# Binder design against a clostridial helix-turn-helix protein

The starting design is a 94-residue minibinder that lays its strands and loops across a helix and a neighbouring strand region of its target, a helix-turn-helix domain-containing protein from Clostridia.

Target sequence: MDYMTLKEASEKWGVSIRQINYYCAGGRIPGAVKVATIWLLPKDAEKPVDMRTKQGKEQKNAKDTLC

Starting binder: QSDMEFLFMIAEEAKAKLGPKVDVNDLGNETEVGIMIKDDKSLVRKILDFLREKGLDFYAEPADDGVPYSWDAHVNVNGREYVFWIMVYPPYNQ

Here is the predicted structure of the unmutated complex.
Amino acid sequence: MDYMTLKEASEKWGVSIRQINYYCAGGRIPGAVKVATIWLLPKDAEKPVDMRTKQGKEQKNAKDTLC
Amino acid sequence: QSDMEFLFMIAEEAKAKLGPKVDVNDLGNETEVGIMIKDDKSLVRKILDFLREKGLDFYAEPADDGVPYSWDAHVNVNGREYVFWIMVYPPYNQ
């Protein structure tokens, strides 16, 4: 199985490295593995479907965490 | 570069101090270190307190990146700007 890095997946899918890291942490990319500090994704992995609209909740929760 | 090695060392120290819910990610760039937090958003403040305890020159704000529960701690090291990207993720099976 050939693997790609977060940067390579970002270039392939047009999705930010941070978003792909979030997908990997959440188990949204089948076959993705973390070796030490580095995520490796199967080169044939499919881009995950977008989550439902959560943008307002995301910003509110981040603000609440500081408090 | 050596600044990034220093920042990774700080992140690993935070992981060692704060427990197994804290993990360190290499984001594959030269300016950012990822810190992931499983399920416990109270650890964000503890990470920021740890950075202050280490004497880092930083400013933290919610990240404007579309990722839920994420923060940027903007750190200056040797006159260069870096980021600890801190995110909290929920367990999928919860």

Binder residues 23 to 26, in the first strand and the following loop, run alongside target Lys34 and Thr37. On the target helix, Arg18 pairs with binder Glu32, Asp65 and Asp72, while Tyr22 meets binder Val67, Pro68 and Met87.

However plausible, all structures and binding effects here are computed, not measured. Each variant is built on the running best, and every change is in the binder.

## The target helix and the binder's first strand

Benchmarked against the starting design, Pro68Asn + Trp85Gln ranks about equally for predicted binding. Binder Asn68 stays against target Tyr22 and adds a hydrogen bond to target Gln19, while the smaller Gln85 keeps target Arg18 but loses Asn21. The pose shifts, trading binder Glu32's salt bridge to target Arg18 for one between binder Asp65 and target Arg52. Gains and losses may cancel, and neither change is kept.

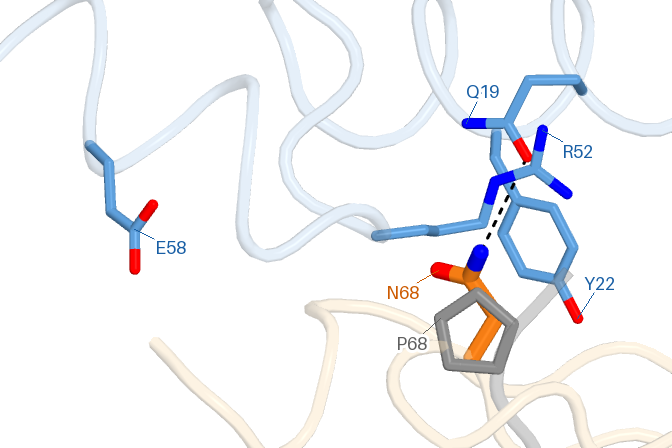
Pro68Asn, with the old side chain gray, the new one orange, and target Gln19, Tyr22, Arg52 and Glu58 blue. Throughout, dashed lines are the polar contacts of just the one model drawn; the text counts only contacts that most of the models share.

For Asn25Asp + Val67Ile, predicted affinity improves, making this the running best. Binder Asn25 hydrogen bonds to target Asn21 and Lys34. Aspartate, similar in shape but charged, keeps the Asn21 bond, forms a salt bridge with Lys34 and adds a hydrogen bond to target Trp39. Ile67 covers target Arg18, Gln19 and Tyr22 just as valine does, so Asp25 looks the likelier contributor, though it is not isolated.

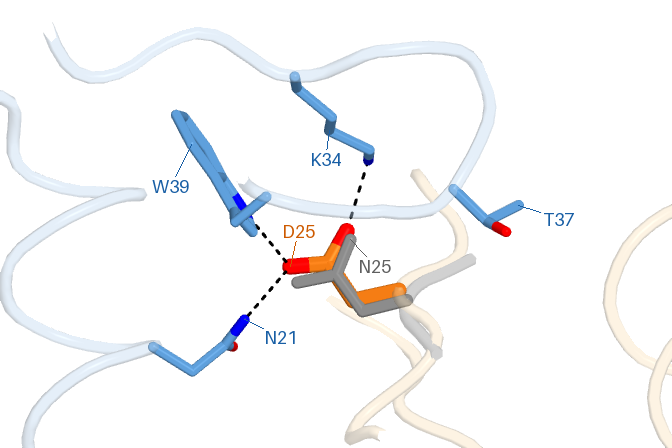
Asn25Asp among target Asn21, Lys34, Thr37 and Trp39.

The Asp25His + Asp26Ile + Ile67Thr variant is predicted to lose a great deal of affinity and is dropped. It cannot be placed reliably on the target, so there are no new contacts to read. Removing the charge facing target Lys34 while making position 67 smaller and more polar may weaken both patches at once.

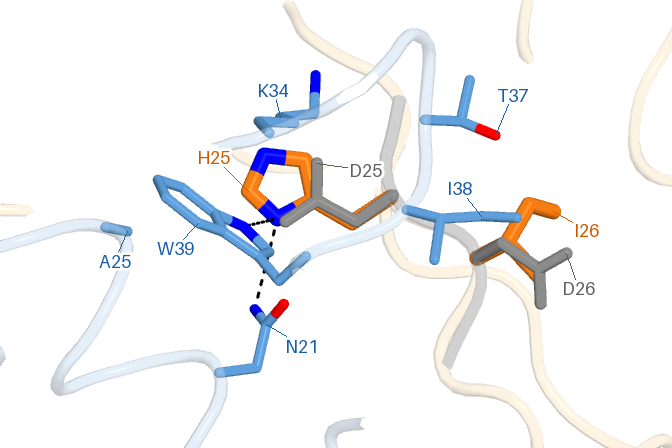
Asp25His + Asp26Ile with target Asn21, Lys34, Thr37, Ile38 and Trp39.

Against the running best, Asp25Asn + Asp26Asn ranks lower for predicted binding and is set aside. Binder Asn26 preserves the backbone hydrogen bond to target Thr37, but Asn25 gives up the salt bridge to target Lys34 and the bond to Trp39. Since shape hardly changes, negative charge probably matters on this stretch.

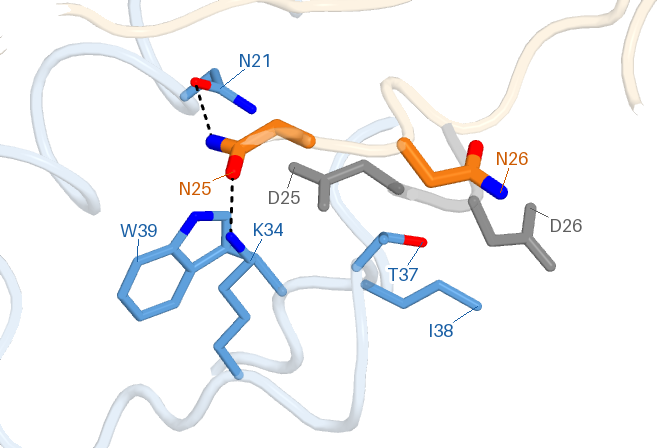
Asp25Asn + Asp26Asn beside target Asn21, Lys34, Thr37, Ile38 and Trp39.

With Val24Ala + Asp26Pro, modelled affinity falls far below the running best. Binder Ala24 only grazes target Lys34 and Thr37, losing valine's backbone hydrogen bond and packing. Pro26 still touches Thr37, but their backbone pairing is gone, as might be expected of a residue with no amide hydrogen to donate.

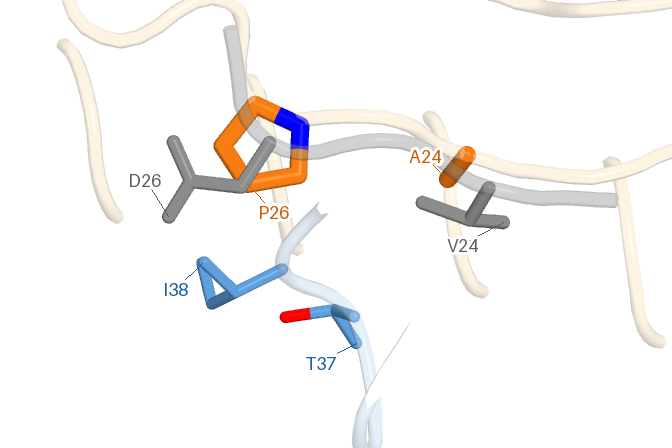
Val24Ala + Asp26Pro next to target Thr37 and Ile38.

## Around target Arg18

The Met36Ile + Asp72Lys + Tyr92Phe variant loses predicted affinity and is not kept. Lysine puts a positive charge where binder Asp72 pairs with target Arg18, and in the shifted pose binder Glu32 loses its bridge too. Phe92 gives up tyrosine's contact with target Gly27, while position 36 remains marginal. Charge reversal is the most plausible cause.

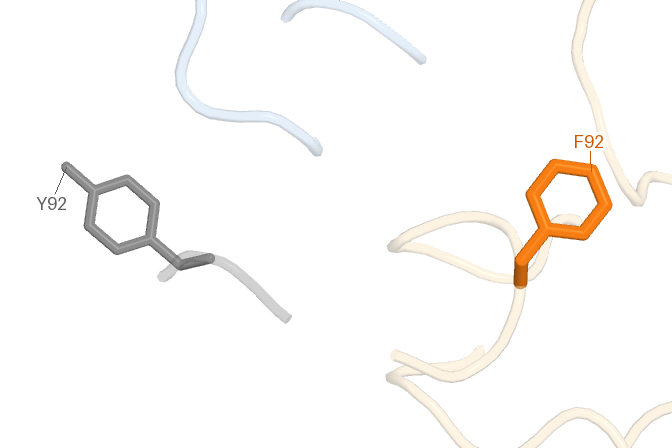
Tyr92Phe, with the old binder laid onto the new pose and no target residue close enough to draw.

Compared with the running best, Glu32Asp + Asp72His ranks lower for computed binding. The shorter Asp32 still bridges to target Arg18, and His72 hydrogen bonds to it and rests against it. However, the binder moves, and its positions 65 and 72 lose their salt bridges. A mostly neutral histidine seems an incomplete substitute for an acid here.

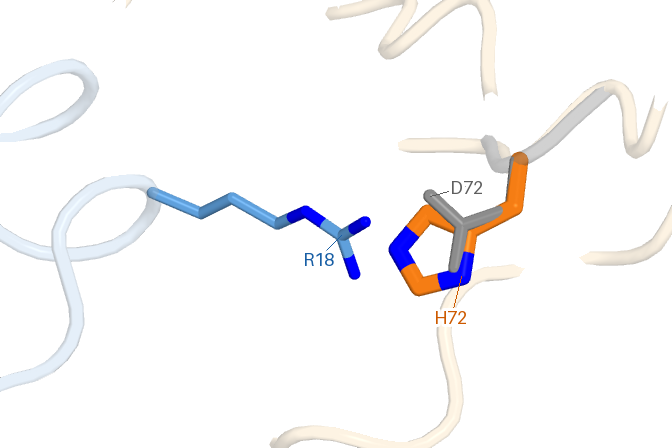
Asp72His at target Arg18, with the old binder laid onto the new pose.

## Target Ile17 and Tyr22, and the binder's outer surface

For Asn29Ile + Met87Asn, predicted affinity improves greatly, and both changes join the running best. Binder Asn29 has no steady partner, whereas Ile29 settles against target Ile17, taking over from binder Leu27. Asn87 touches target Tyr22 as methionine does. Burying one aliphatic side chain against another is an appealing explanation, but the two changes share the credit.

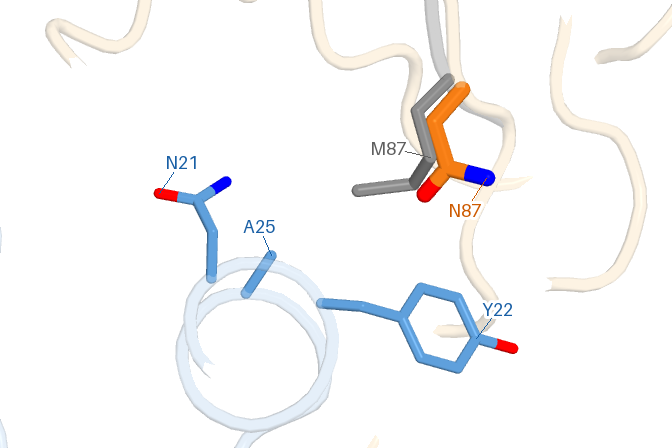
Met87Asn with target Asn21, Tyr22 and Ala25.

The Gln1Met + Ala16Lys variant roughly keeps its predicted affinity and is not carried forward. Neither the binder's N-terminus nor this site in its first helix engages the target, before or after. A new contact between binder Tyr89 and target Gly26 brings no evident benefit.

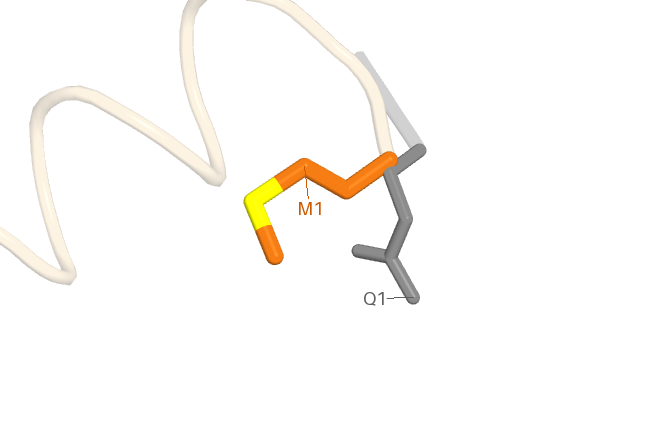
Gln1Met, with the old binder laid onto the new pose and no target residue within drawing range.

## The edge facing target Lys34 and Trp39

Benchmarked against the running best, Asp25Met + Ile29Trp ranks far lower for predicted binding. Met25 lies against target Lys34 and Trp39 without aspartate's polar bonds, and binder Val24 loses its backbone bond. Binder Lys15 also ends up near target Lys34, a possible repulsion. Trp29 still reaches target Ile17, so whether its bulk hurts is unclear.

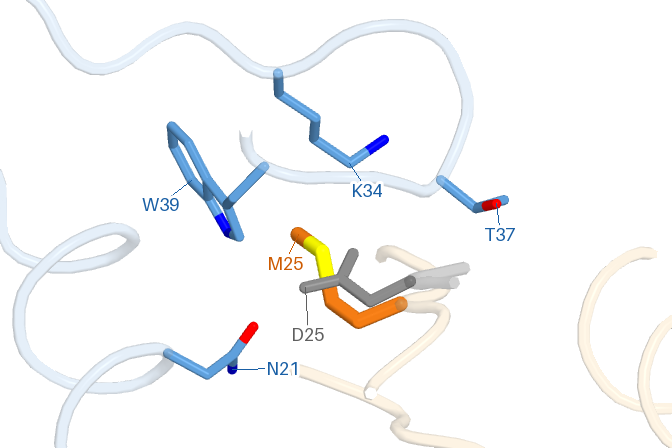
Asp25Met among target Asn21, Lys34, Thr37 and Trp39.

With Asp25Glu + Ala63Gly, expected affinity drops sharply versus the running best. Glu25 retains the hydrogen bonds and salt bridge, and position 63 only brushes target Arg18 either way. Yet the pose shifts, and binder Glu32 and Asp65 lose their bridges to Arg18. The longer acid may push the binder out of place, or glycine may loosen its loop.

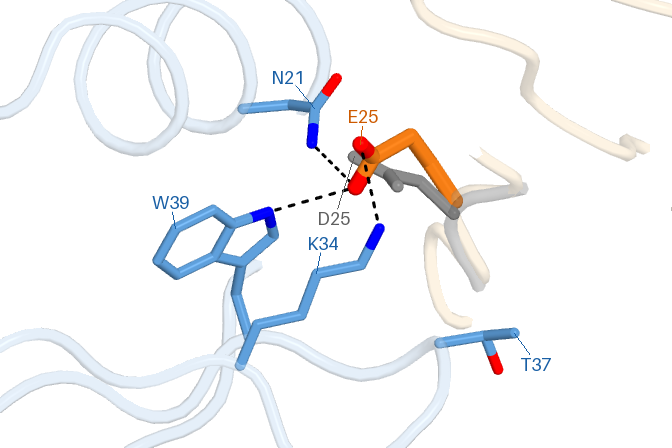
Asp25Glu with target Asn21, Lys34, Thr37 and Trp39, the old binder laid onto the new pose.

The Val24Leu + Asp72Gln variant loses much of its predicted affinity and is discarded. Leu24 keeps the backbone bond to target Lys34 but no longer sits against Thr37, and neutral Gln72 lets go of target Arg18 as the binder shifts. Either loss could account for the result.

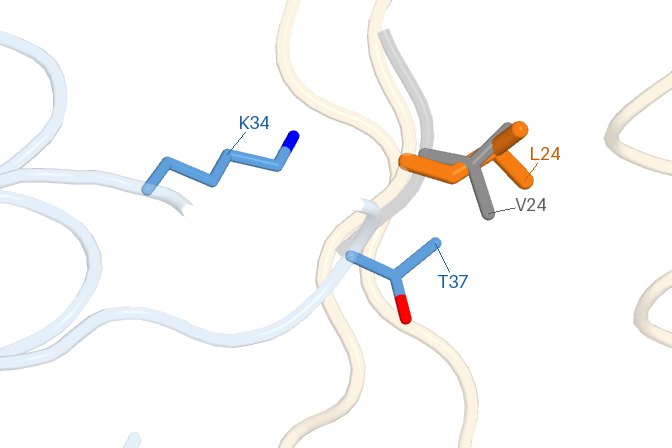
Val24Leu by target Lys34 and Thr37, with the old binder laid onto the new pose.

Next to the running best, Asp25Pro + Leu27Glu + Val83Ala ranks far lower for modelled binding. No dependable pose emerges, so any explanation is tentative. Proline removes the carboxylate and suits strands poorly, glutamate replaces a leucine resting on target Asn21, and trimming Val83, which scarcely reaches the target, may disturb the binder's own packing.

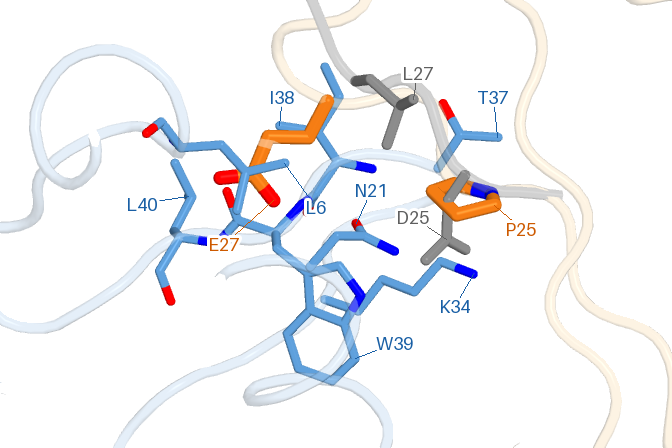
Asp25Pro + Leu27Glu laid onto the earlier design's pose, near target Leu6, Asn21, Lys34, Thr37 and Trp39.

For Asp25Ala + Met36Arg, predicted affinity is greatly diminished versus the running best. Alanine cannot make aspartate's side-chain bonds to target Asn21, Lys34 and Trp39. In the shifted pose, Arg36 turns a marginal second-strand position into a hydrogen bond with target Asn21 and contact with Tyr22, apparently too little to compensate.

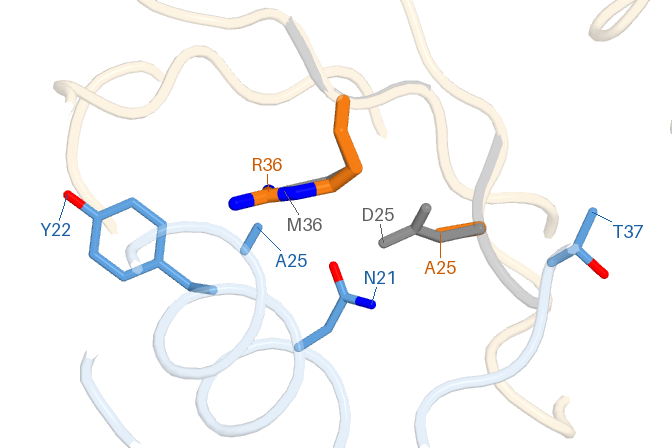
Asp25Ala + Met36Arg with target Asn21, Tyr22, Ala25 and Thr37, the old binder laid onto the new pose.

## Packing around target Thr37 and Tyr22

The Val24Leu + Tyr92Leu variant is predicted to lose affinity heavily and is dropped. Binder Tyr92 has no steady contact in the running best, while Leu92 reaches target Gly27. Leu24 again loses target Thr37 as the pose moves. That repetition suggests beta-branched valine fits this strand position better, although leucine is never tested alone.

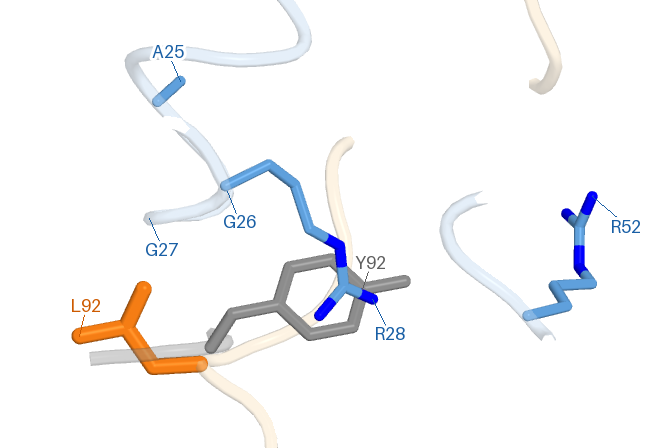
Tyr92Leu near target Ala25, Gly26, Gly27, Arg28 and Arg52.

Against the running best, Ile67Asp + Tyr92Gln ranks far lower for predicted binding. Asp67 exchanges broad packing across target Arg18, Gln19 and Tyr22 for a hydrogen bond to Tyr22, and the displaced binder loses its Glu32 salt bridge. Position 92 stays unengaged, so the likely lesson is that position 67 needs nonpolar surface, even beside an arginine.

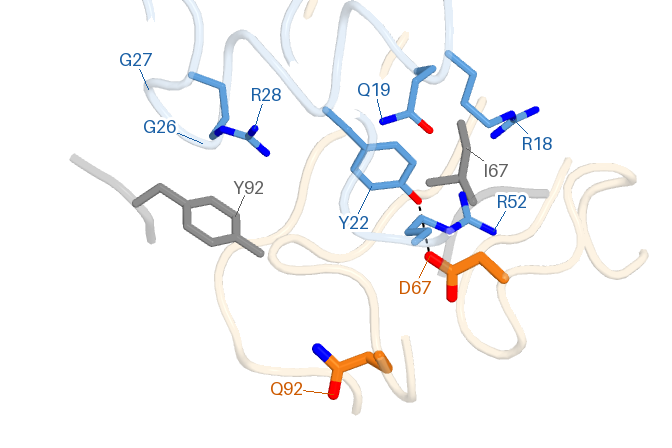
Ile67Asp + Tyr92Gln with target Arg18, Gln19, Tyr22, Gly27 and Arg28.

With Asp25Gln + Asp26Leu, computed affinity ends up far below the running best. Gln25 still hydrogen bonds to target Asn21 but lacks the Lys34 salt bridge and Trp39 bond. Leu26 holds the backbone pairing with target Thr37 yet loses its packing there and on Ile38, and binder Val24 also slips off Thr37. Backbone pairing alone seems insufficient.

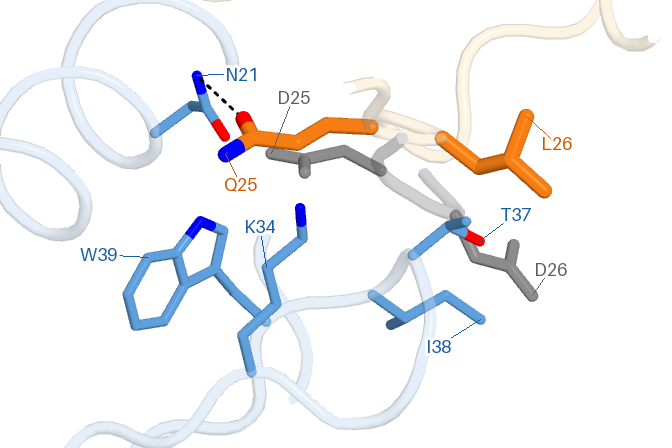
Asp25Gln + Asp26Leu beside target Asn21, Lys34, Thr37, Ile38 and Trp39.

## The binder's flanking loops and strands

The Gln1Met + Tyr69Leu + Pro90Gly variant gains predicted affinity and becomes the running best. The contacts do not explain this: binder positions 1 and 69 have no steady partner before or after, and Gly90 gives up proline's contact with target Tyr22. The pose shifts, so the altered loops might help indirectly.

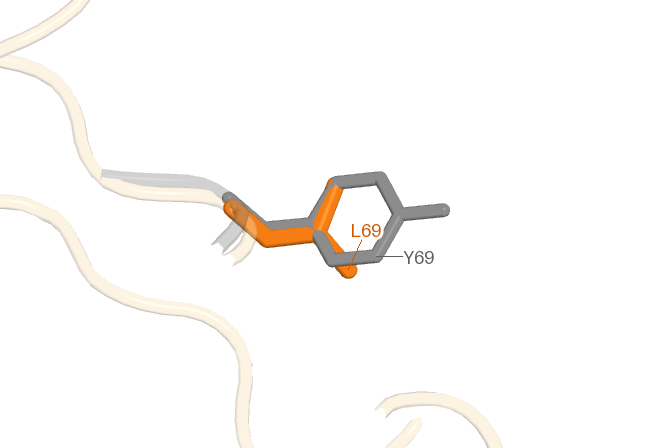
Tyr69Leu, with no target residue near enough to draw.

Benchmarked against the running best, Gly34Ala + Glu81Thr ranks about equally for predicted binding and is not adopted. These positions, in the binder's second and fifth strands, make no lasting target contact in either form. Binder Leu27 regains target Ile17 without apparent benefit.

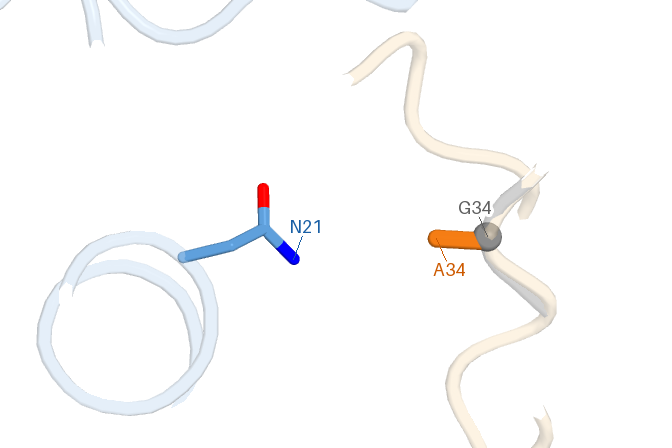
Gly34Ala with target Asn21, the old binder laid onto the new pose.

## The whole interface

The best design overall carries Gln1Met + Asn25Asp + Asn29Ile + Val67Ile + Tyr69Leu + Met87Asn + Pro90Gly. It ranks far above the starting design for predicted binding, and its interface is modelled with confidence.

Final binder: MSDMEFLFMIAEEAKAKLGPKVDVDDLGIETEVGIMIKDDKSLVRKILDFLREKGLDFYAEPADDGIPLSWDAHVNVNGREYVFWINVYGPYNQ

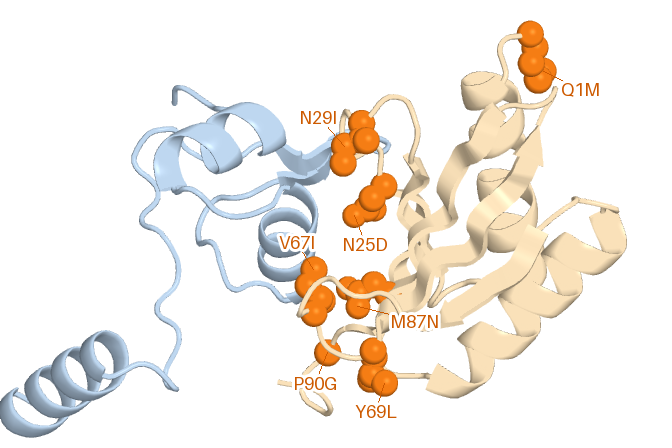
The final complex, with the target pale blue, the binder pale orange and side chains that differ from the start as orange spheres.

The predictions favor a binder edge that makes backbone hydrogen bonds to target Lys34 and Thr37, with binder Val24 and Asp26 fitted against Thr37 and Asp23 pairing with Lys34. At binder position 25 they favor aspartate, a short acid that reaches target Asn21, Lys34 and Trp39 together. Every variant replacing it fares worse, even with glutamate, though always alongside other changes.

On the target helix, they favor acids at binder positions 32, 65 and 72 around target Arg18, plus nonpolar side chains such as binder Ile29 against target Ile17 and binder Ile67 across target Arg18, Gln19 and Tyr22. Binder Leu27, Pro68, Trp85, Asn87 and Tyr89 complete the packing, with positions 68 and 85 tolerating a joint polar swap.

The same predictions argue against proline in the pairing edge, alanine or leucine at binder position 24, polar residues at 67, and neutral or positive residues at 72. A new contact at the rim is unlikely to repay the loss of these central interactions.